# Fitting a nanobody to the helices of a kinesin light chain

A helical surface that mixes exposed aromatic rings and aliphatic patches with acidic, basic and amide side chains poses a problem of matching. A binder has to cover the nonpolar parts while giving partners to the polar groups it shields from water. The target here, a kinesin light chain sequence from the leotiomyceta fungi, presented such a surface to a nanobody.

Target sequence: MANLASTYWNQGRWKEAESLEVQVMETMKTVLGPDHPDTLTSMANLASTYRNQGRWKEAESLEVQVMETIKTVLGPDHPDTLTSMANLAFTWNSQGRDDKAFELMEQTGV

Starting nanobody: DVQLVESGGGLVQPGGSLRLSCAASESTYIPYPDAWYRQGPGEQRELVAVILLFDSTKYADSVKGRFTISRDNAKNMVYLLMSNLRPEDTAVYYCNRDGSDPWGQGTQVTVSS

Co-folded model of the target and the binder:
């Protein structure tokens, strides 16, 4: 299921990828729990698919959850925390909220 | 304003290797690049590789097993290591974030005997 979703994603078949990615994410939440790295990866993958469809609000919802969870679990300076913040900043930029995106990335010290 | 700057392209023989690099022209560019695309002569731009959270990676079928995407978040750098290059890999390679503006000028990779 995850491999097929990746194939659809790579082909730009966003709706097909989304359908599979939702199933993967829900399964991961149930089997591994909401804080597991594989669960968080599946949420980030779905958020990427939403971004590529221009569905910025749906992407933002997932990206906030992912960022807050990773920050709590791994700390504010962890490379994956920084990556999750960059993902959210991109979504905010795409919504025209450039000041919020810039402010978020300033907190990283990079 | 901000430009993505690709480098590391060149002319190589089939079977050769290249390592492409990508940086933003200004340190305040947000979001960071996370993907490589390529465009061959007369072709549409196509996704080659992307690197996601926890270094999870996705590749076009045509490059699986030959190309490797990586990044250095501390330097805001993304790389593409290309191995066992073939003539059909000839293209301009672009780094980018989610296929969105802005796009850099790219770096030319030419594979010919």
């Amino acid at each position: 299921m995850a491999n097929l979703a990746s194939t659809y994603w790579n082909q730009g078949r966003w709706k097909e990828a989304e359908s599979l990615e939702v199933q993967v994410m829900e399964t991961m939440k149930t089997v591994l729990g909401p804080d597991h790295p594989d669960t968080l990866t599946s949420m980030a993958n779905l958020a990427s698919t939403y971004r590529n469809q221009g569905r910025w609000k749906e992407a933002e919802s997932l990206e906030v959850q992912v960022m807050e969870t990773i920050k709590t679990v791994l700390g504010p300076d962890h490379p994956d925390t920084l990556t999750s913040m960059a993902n959210l900043a991109f979504t905010w930029n795409s919504q025209g909220r450039d000041d919020k995106a810039f402010e978020l990335m300033e907190q990283t010290g990079v | 304003d901000v430009q993505l700057v690709e480098s590391g392209g060149g002319l190589v023989q089939p079977g050769g290797s290249l390592r492409l690099s990508c940086a933003a022209s200004e340190s305040t560019y947000i979001p960071y690049p996370d993907a490589w695309y390529r465009q061959g002569p007369g072709e549409q731009r196509e996704l080659v590789a992307v690197i996601l959270l926890f270094d999870s990676t996705k590749y076009a079928d045509s490059v699986k097993g030959r190309f490797t995407i990586s990044r250095d978040n501390a330097k805001n750098m993304v790389y593409l290591l290309m191995s066992n290059l073939r003539p059909e890999d000839t293209a301009v390679y672009y780094c980018n974030r989610d296929g969105s503006d802005p796009w850099g000028q790219g770096t030319q990779v030419t594979v010919s005997s």

All structures were computer models, and all binding outcomes were predictions drawn from them, with nothing measured. Residues are numbered sequentially along each chain, without an antibody numbering scheme. Each trial made substitutions in the baseline, the best design up to that point.

## Trial 1: Glu26 to Gln

Changing Glu26 to Gln in the nanobody's CDR1 loop left the prediction about level. Neither side chain held a steady contact with the target, so the lost charge had no evident partner. The starting design remained the baseline.

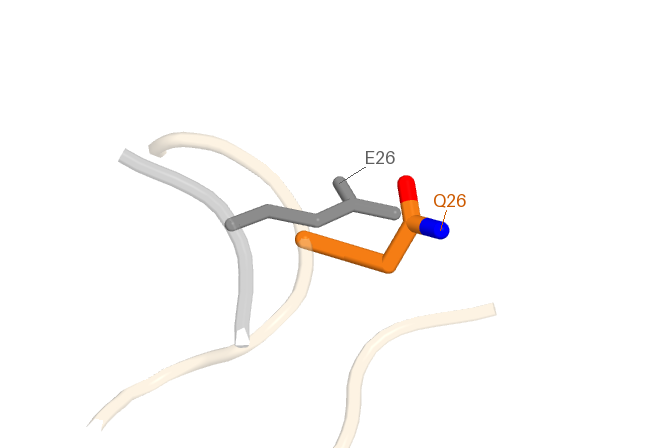
Glu26 to Gln, with the old side chain gray and the new one orange; target residues, blue in these close-ups, are too distant to be drawn. Throughout, dashed lines are the polar contacts of just the one model drawn; some don't hold up in repeat predictions, and the text doesn't count them.

## Trial 2: Phe54 to Met, Lys58 to Glu, Tyr59 to Trp, Arg97 to Lys

Phe54 to Met, Lys58 to Glu and Tyr59 to Trp in CDR2, with Arg97 to Lys in CDR3, came out behind in the prediction and were dropped. No reliable pose emerged. Phe54 had rested against the target's Pro37, Leu40, Ile70 and Asp80, and Lys58 had formed a salt bridge with target Glu21. Losing the ring or reversing that charge could have hurt, but the substitutions could not be judged separately.

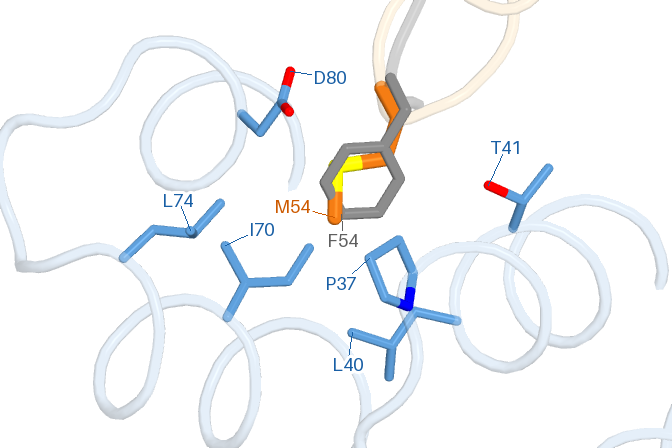
Phe54 to Met, with target Pro37, Leu40, Ile70 and Asp80.

## Trial 3: Leu53 to Phe, Phe54 to Leu

Swapping CDR2 neighbors, Leu53 to Phe and Phe54 to Leu, put the variant behind in the prediction, and it was set aside. Leu53 had fitted against target Ala44, Ile70, Asp80, Thr83 and Ser84. The swap preserved the loop's composition yet left the pose uncertain, suggesting that shape mattered beyond hydrophobicity.

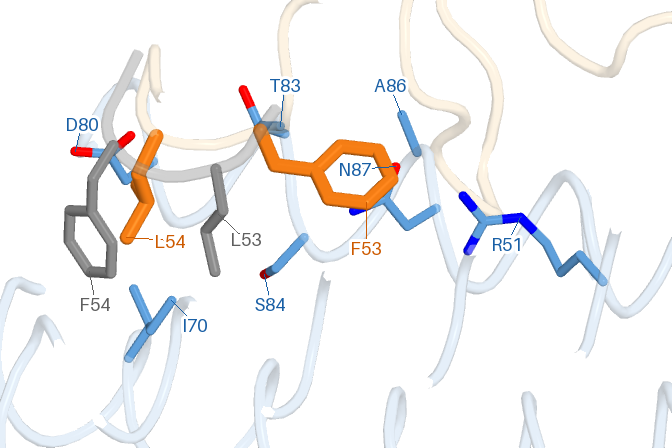
Leu53 to Phe and Phe54 to Leu, laid onto the earlier pose, with target Ile70, Asp80, Thr83 and Ser84.

## Trial 4: Phe54 to Leu

Alone, Phe54 to Leu came out far behind in the prediction. The complex could not be modeled with confidence. Phe54's hydrogen bond to target Asp80 used the backbone, which leucine shares, so the likelier loss was the broad ring covering target Pro37, Leu40 and Ile70. Phenylalanine stayed.

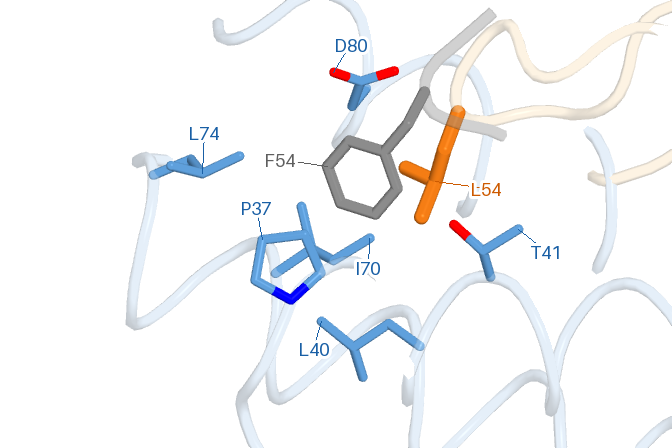
Phe54 to Leu, laid onto the earlier pose, with target Pro37, Leu40, Ile70 and Asp80.

## Trial 5: Tyr59 to Gln, Arg97 to Tyr

Tyr59 to Gln in CDR2 and Arg97 to Tyr in CDR3 drew level with the baseline in the prediction and did not replace it. Tyr97 retained arginine's hydrogen bond to target Asn87 and its contact with target Phe90, without putting a positive charge beside target Arg51. However, hydrogen bonds disappeared between position 59's backbone and target Asn10, and between framework Asn73 and target Thr83. Gains and losses may have cancelled.

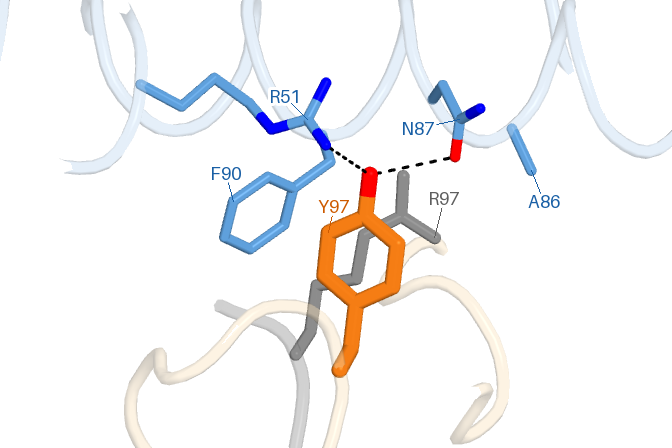
Arg97 to Tyr, with target Arg51, Asn87 and Phe90.

## Trial 6: Thr28 to Val, Ile30 to Leu, Leu52 to Ser, Arg97 to Asn

Combining Thr28 to Val and Ile30 to Leu in CDR1, Leu52 to Ser in CDR2 and Arg97 to Asn in CDR3 gave a variant that fell behind in the prediction and was discarded. Thr28 had lain against target Phe102 and Ile30 against target Ala89 and Met105, while Leu52 had only grazed target Asn45. Without a dependable new pose, the cause remained open.

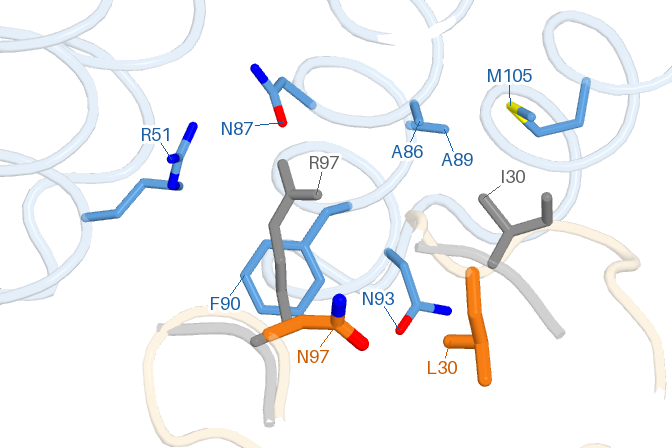
Ile30 to Leu and Arg97 to Asn, with target Asn87, Ala89, Phe90 and Met105.

## Trial 7: Thr28 to Arg, Asp98 to Glu

Thr28 to Arg in CDR1 and Asp98 to Glu in CDR3 came out ahead in the prediction, and both entered the baseline. Glu98 preserved the salt bridge to target Arg51 and the contact with target Phe90, and added a hydrogen bond to target Ser48, plausibly through its longer reach. Arg28 left target Phe102 and merely brushed Met105, Glu106 and Val110. The contacts pointed toward glutamate, although neither substitution was tested alone.

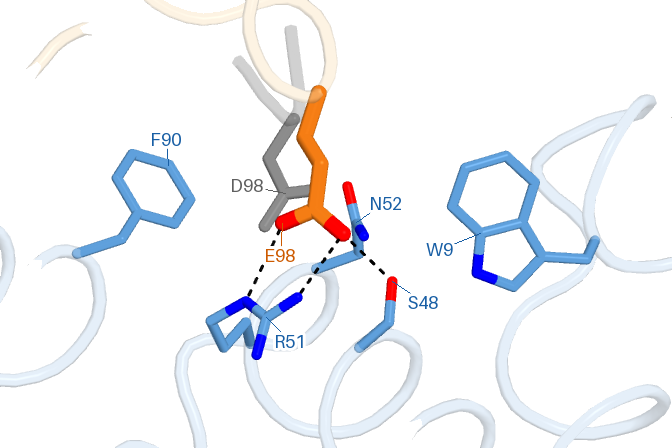
Asp98 to Glu, with target Ser48, Arg51 and Phe90.

## Trial 8: Leu52 to Arg

With Leu52 changed to Arg in CDR2, the design moved ahead in the prediction and became the baseline. Where leucine had scarcely reached target Asn45, arginine hydrogen-bonded to it and lay against target Trp9. A long side chain with a polar tip apparently suited this pairing of ring and amide. Framework Leu47 lost its contact with that tryptophan, while Glu98 gained one.

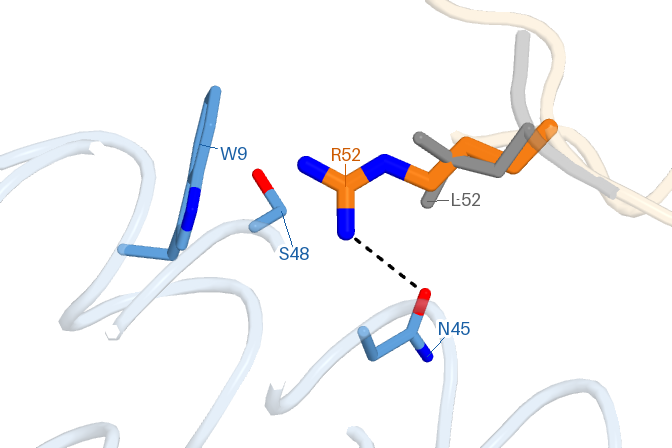
Leu52 to Arg, with target Trp9, Asn45 and Ser48.

## Trial 9: Phe54 to Gln, Arg97 to Lys, Glu98 to Tyr, Ser100 to His

The prediction placed Phe54 to Gln in CDR2, combined with Arg97 to Lys, Glu98 to Tyr and Ser100 to His in CDR3, far behind. No trustworthy pose was found, and nothing was kept. The variant had given up both the ring at 54 and the carboxylate that engaged target Ser48, Arg51 and Asn52, either of which might have been costly.

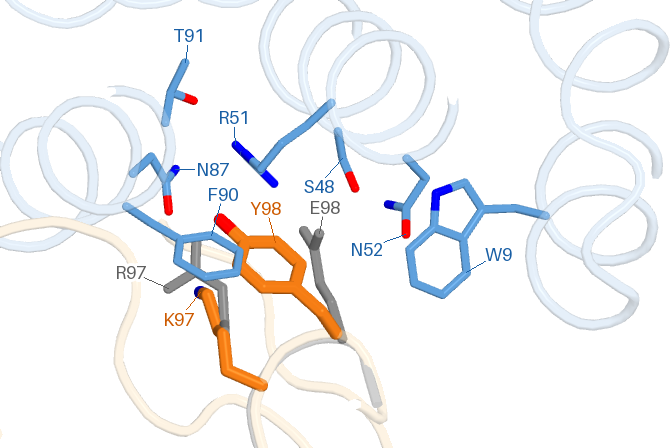
Glu98 to Tyr and Arg97 to Lys, laid onto the earlier pose, with target Ser48, Arg51, Asn52 and Phe90.

## Trial 10: Ile30 to Arg

Ile30 to Arg in CDR1 made little difference to the prediction and was not adopted. Isoleucine had touched target Ala89, Ala101 and Met105, whereas arginine found no stable partner. New contacts from Tyr29 to target Asn93 and from Ser100 to target Phe90 may have compensated.

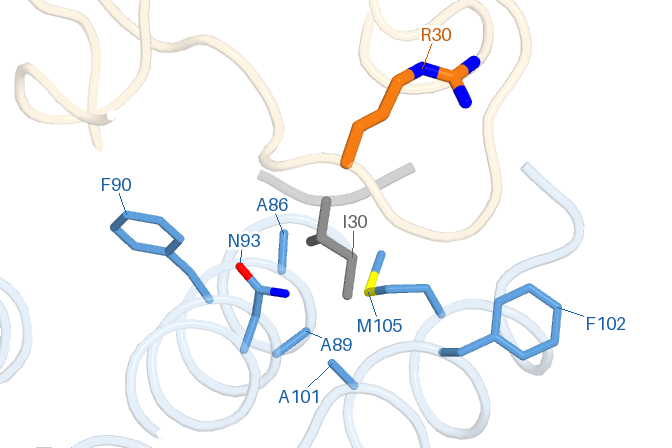
Ile30 to Arg, with target Ala89, Ala101 and Met105.

## Trial 11: Arg97 to Tyr

By itself, Arg97 to Tyr in CDR3 came out behind in the prediction, so arginine stayed. The local contacts did not explain this, since tyrosine hydrogen-bonded to target Arg51 and Asn87 and still met Phe90. In CDR1, however, Ile30 lost target Ala89 and Met105, and Tyr32 also lost Met105. That cost may have outweighed the relief from like charges in this baseline.

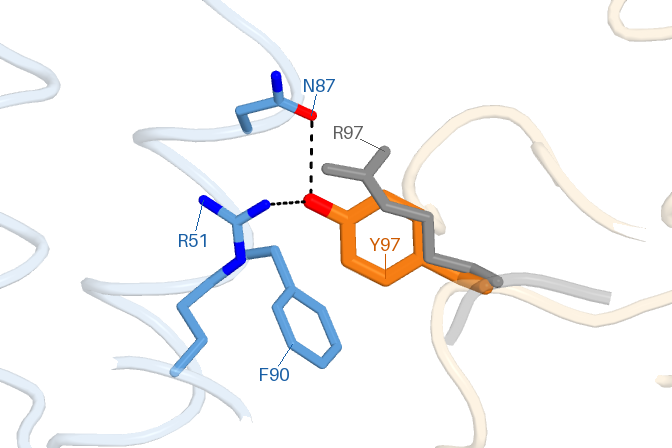
Arg97 to Tyr, with target Arg51, Asn87 and Phe90.

## Trial 12: Ile30 to Gly, Pro31 to Ile, Arg52 to Asn, Ser56 to Gly

Ile30 to Gly and Pro31 to Ile in CDR1, together with Arg52 to Asn and Ser56 to Gly in CDR2, landed far behind in the prediction and were not kept. The pose was unresolved. Pro31 had rested on target Phe90 and Arg52 on target Trp9. Adding glycines and removing proline could also have loosened the loops, but no single cause was isolated.

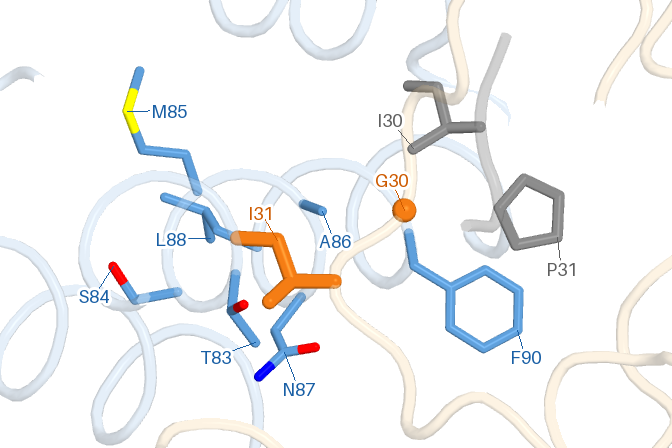
Ile30 to Gly and Pro31 to Ile, laid onto the earlier pose, with target Ala86, Asn87 and Phe90.

## Trial 13: Leu53 to Phe

On its own, Leu53 to Phe in CDR2 came out far behind in the prediction, and leucine was retained. The ring reached target Val66 and Ser84 but lost leucine's contacts with Leu40 and Asp80. The nanobody shifted, and CDR1 lost contacts with target Ala89, Phe90 and Met105. Phenylalanine seemed too bulky to fit without moving the whole binder.

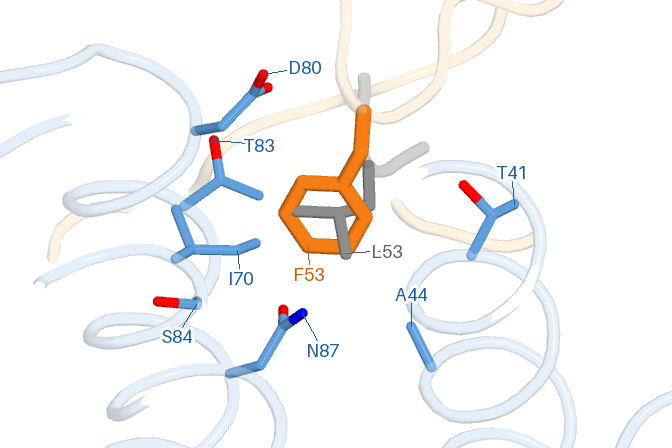
Leu53 to Phe, with target Ala44, Ile70, Asp80, Thr83 and Ser84.

## Trial 14: Ser27 to Gly, Ile30 to Arg, Asp55 to Glu, Ser56 to Arg

Ser27 to Gly and Ile30 to Arg in CDR1, with Asp55 to Glu and Ser56 to Arg in CDR2, came out ahead in the prediction and formed the new baseline. Serine at 56 had only skimmed target Thr41, but arginine hydrogen-bonded to it and made a salt bridge with target Asp38. Arg30 now lay on target Phe102 and paired with Glu106, while Arg28 paired with target Asp99.

Gly27 made little contact, Glu55 remained near the like-charged target Asp80, and Arg52 lost its hydrogen bond to target Asn45. The new ion pairs offered a plausible explanation for the gain, though Arg30 alone had brought none and the credit belonged to the combination.

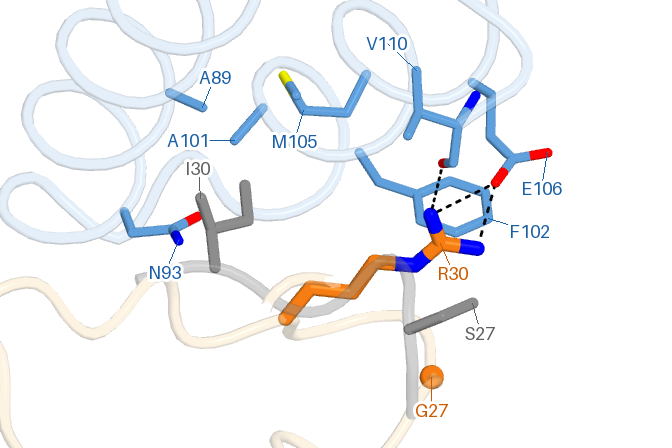
Ile30 to Arg and Ser27 to Gly, with target Phe102, Met105, Glu106 and Val110.

## Trial 15: Ser100 to Leu

Replacing Ser100 with Leu in CDR3 sent the design far behind in the prediction, and serine stayed. It had sat against target Phe90, while the leucine variant had no convincing pose. A larger side chain may have crowded the ring or disturbed the loop.

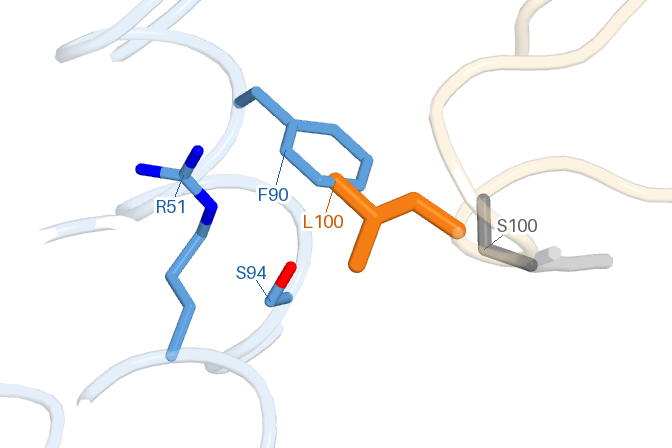
Ser100 to Leu, laid onto the earlier pose, with target Arg51, Phe90 and Ser94.

## Trial 16: Glu26 to Gln, Tyr29 to Gln

Glu26 to Gln and Tyr29 to Gln, both in CDR1, came out far behind in the prediction and were dropped. The pose became uncertain. Tyr29 had leaned on target Asn93, whereas Glu26 had no steady partner. Since Gln26 had been neutral in the starting design, losing the tyrosine ring was the likelier cause.

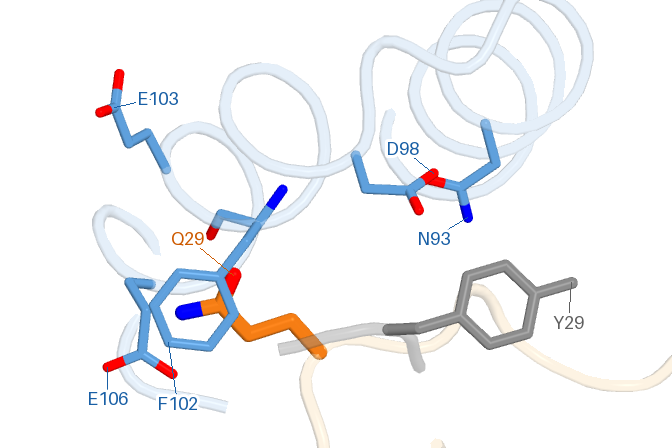
Tyr29 to Gln, laid onto the earlier pose, with target Asn93, Asp98 and Phe102.

## Trial 17: Glu98 to Asn

The prediction put Glu98 to Asn in CDR3 far behind, so glutamate remained. Glu98 had contacted target Trp9 and Phe90, hydrogen-bonded to Ser48 and Asn52, and formed a salt bridge with Arg51. Shorter and uncharged, asparagine probably could not sustain this network, and no reliable pose resulted.

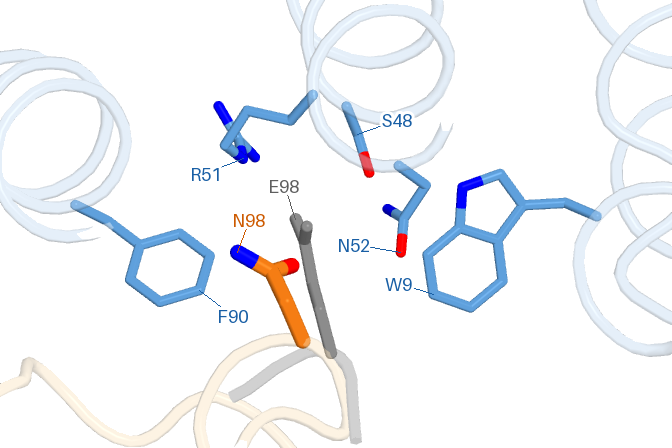
Glu98 to Asn, laid onto the earlier pose, with target Trp9, Ser48, Arg51, Asn52 and Phe90.

## Trial 18: Tyr32 to Ser

Tyr32 to Ser in CDR1 finished about even in the prediction, leaving the baseline unchanged. Tyrosine had rested against target Ala86 and Met105, which serine hardly reached. That packing apparently contributed little.

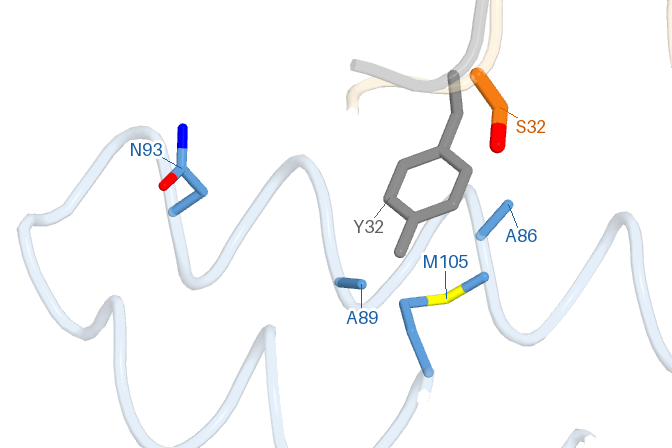
Tyr32 to Ser, with target Ala86, Asn93 and Met105.

## The resulting design

The best design was that of trial 14, carrying Gly27, Arg28, Arg30, Arg52, Glu55, Arg56 and Glu98. It came out far ahead of the start in the prediction, with a modeled interface of moderate confidence.

Final nanobody: DVQLVESGGGLVQPGGSLRLSCAASEGRYRPYPDAWYRQGPGEQRELVAVIRLFERTKYADSVKGRFTISRDNAKNMVYLLMSNLRPEDTAVYYCNREGSDPWGQGTQVTVSS

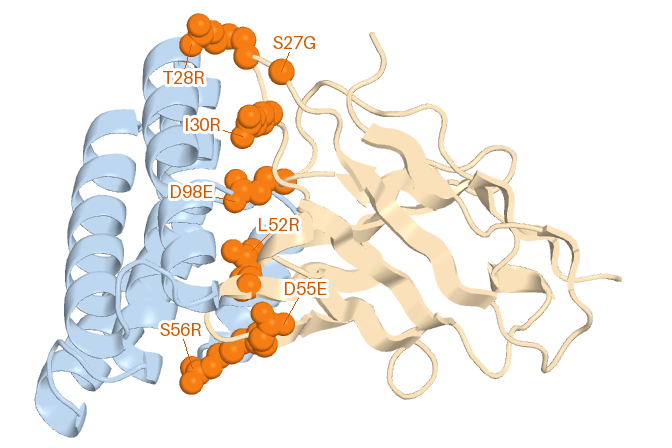
The whole final complex, with the target pale blue, the binder pale orange and side chains that differ from the start as orange spheres.

## What this target asks of a binder

The predictions favored closely fitted nonpolar side chains in CDR2: leucine at 53 and phenylalanine at 54, against the target patch around Leu40 and Ile70. In CDR3 they favored glutamate at 98, facing target Ser48, Arg51 and Asn52, with a small serine at 100 beside target Phe90. Arginine at 97 held its place despite the neighboring positive charge.

Arginine was also favored at 52, where it first engaged target Trp9 and Asn45. Arginines at 28, 30 and 56 paired with target Asp99, Glu106 and Asp38, respectively, although their predicted benefit appeared only in combinations. Tyrosine at 29 was probably worth keeping, while position 32 tolerated serine.

The predictions argued against enlarging 53 to phenylalanine or 100 to leucine, trading the ring at 54 for leucine, and replacing the acid at 98 with a short neutral amide.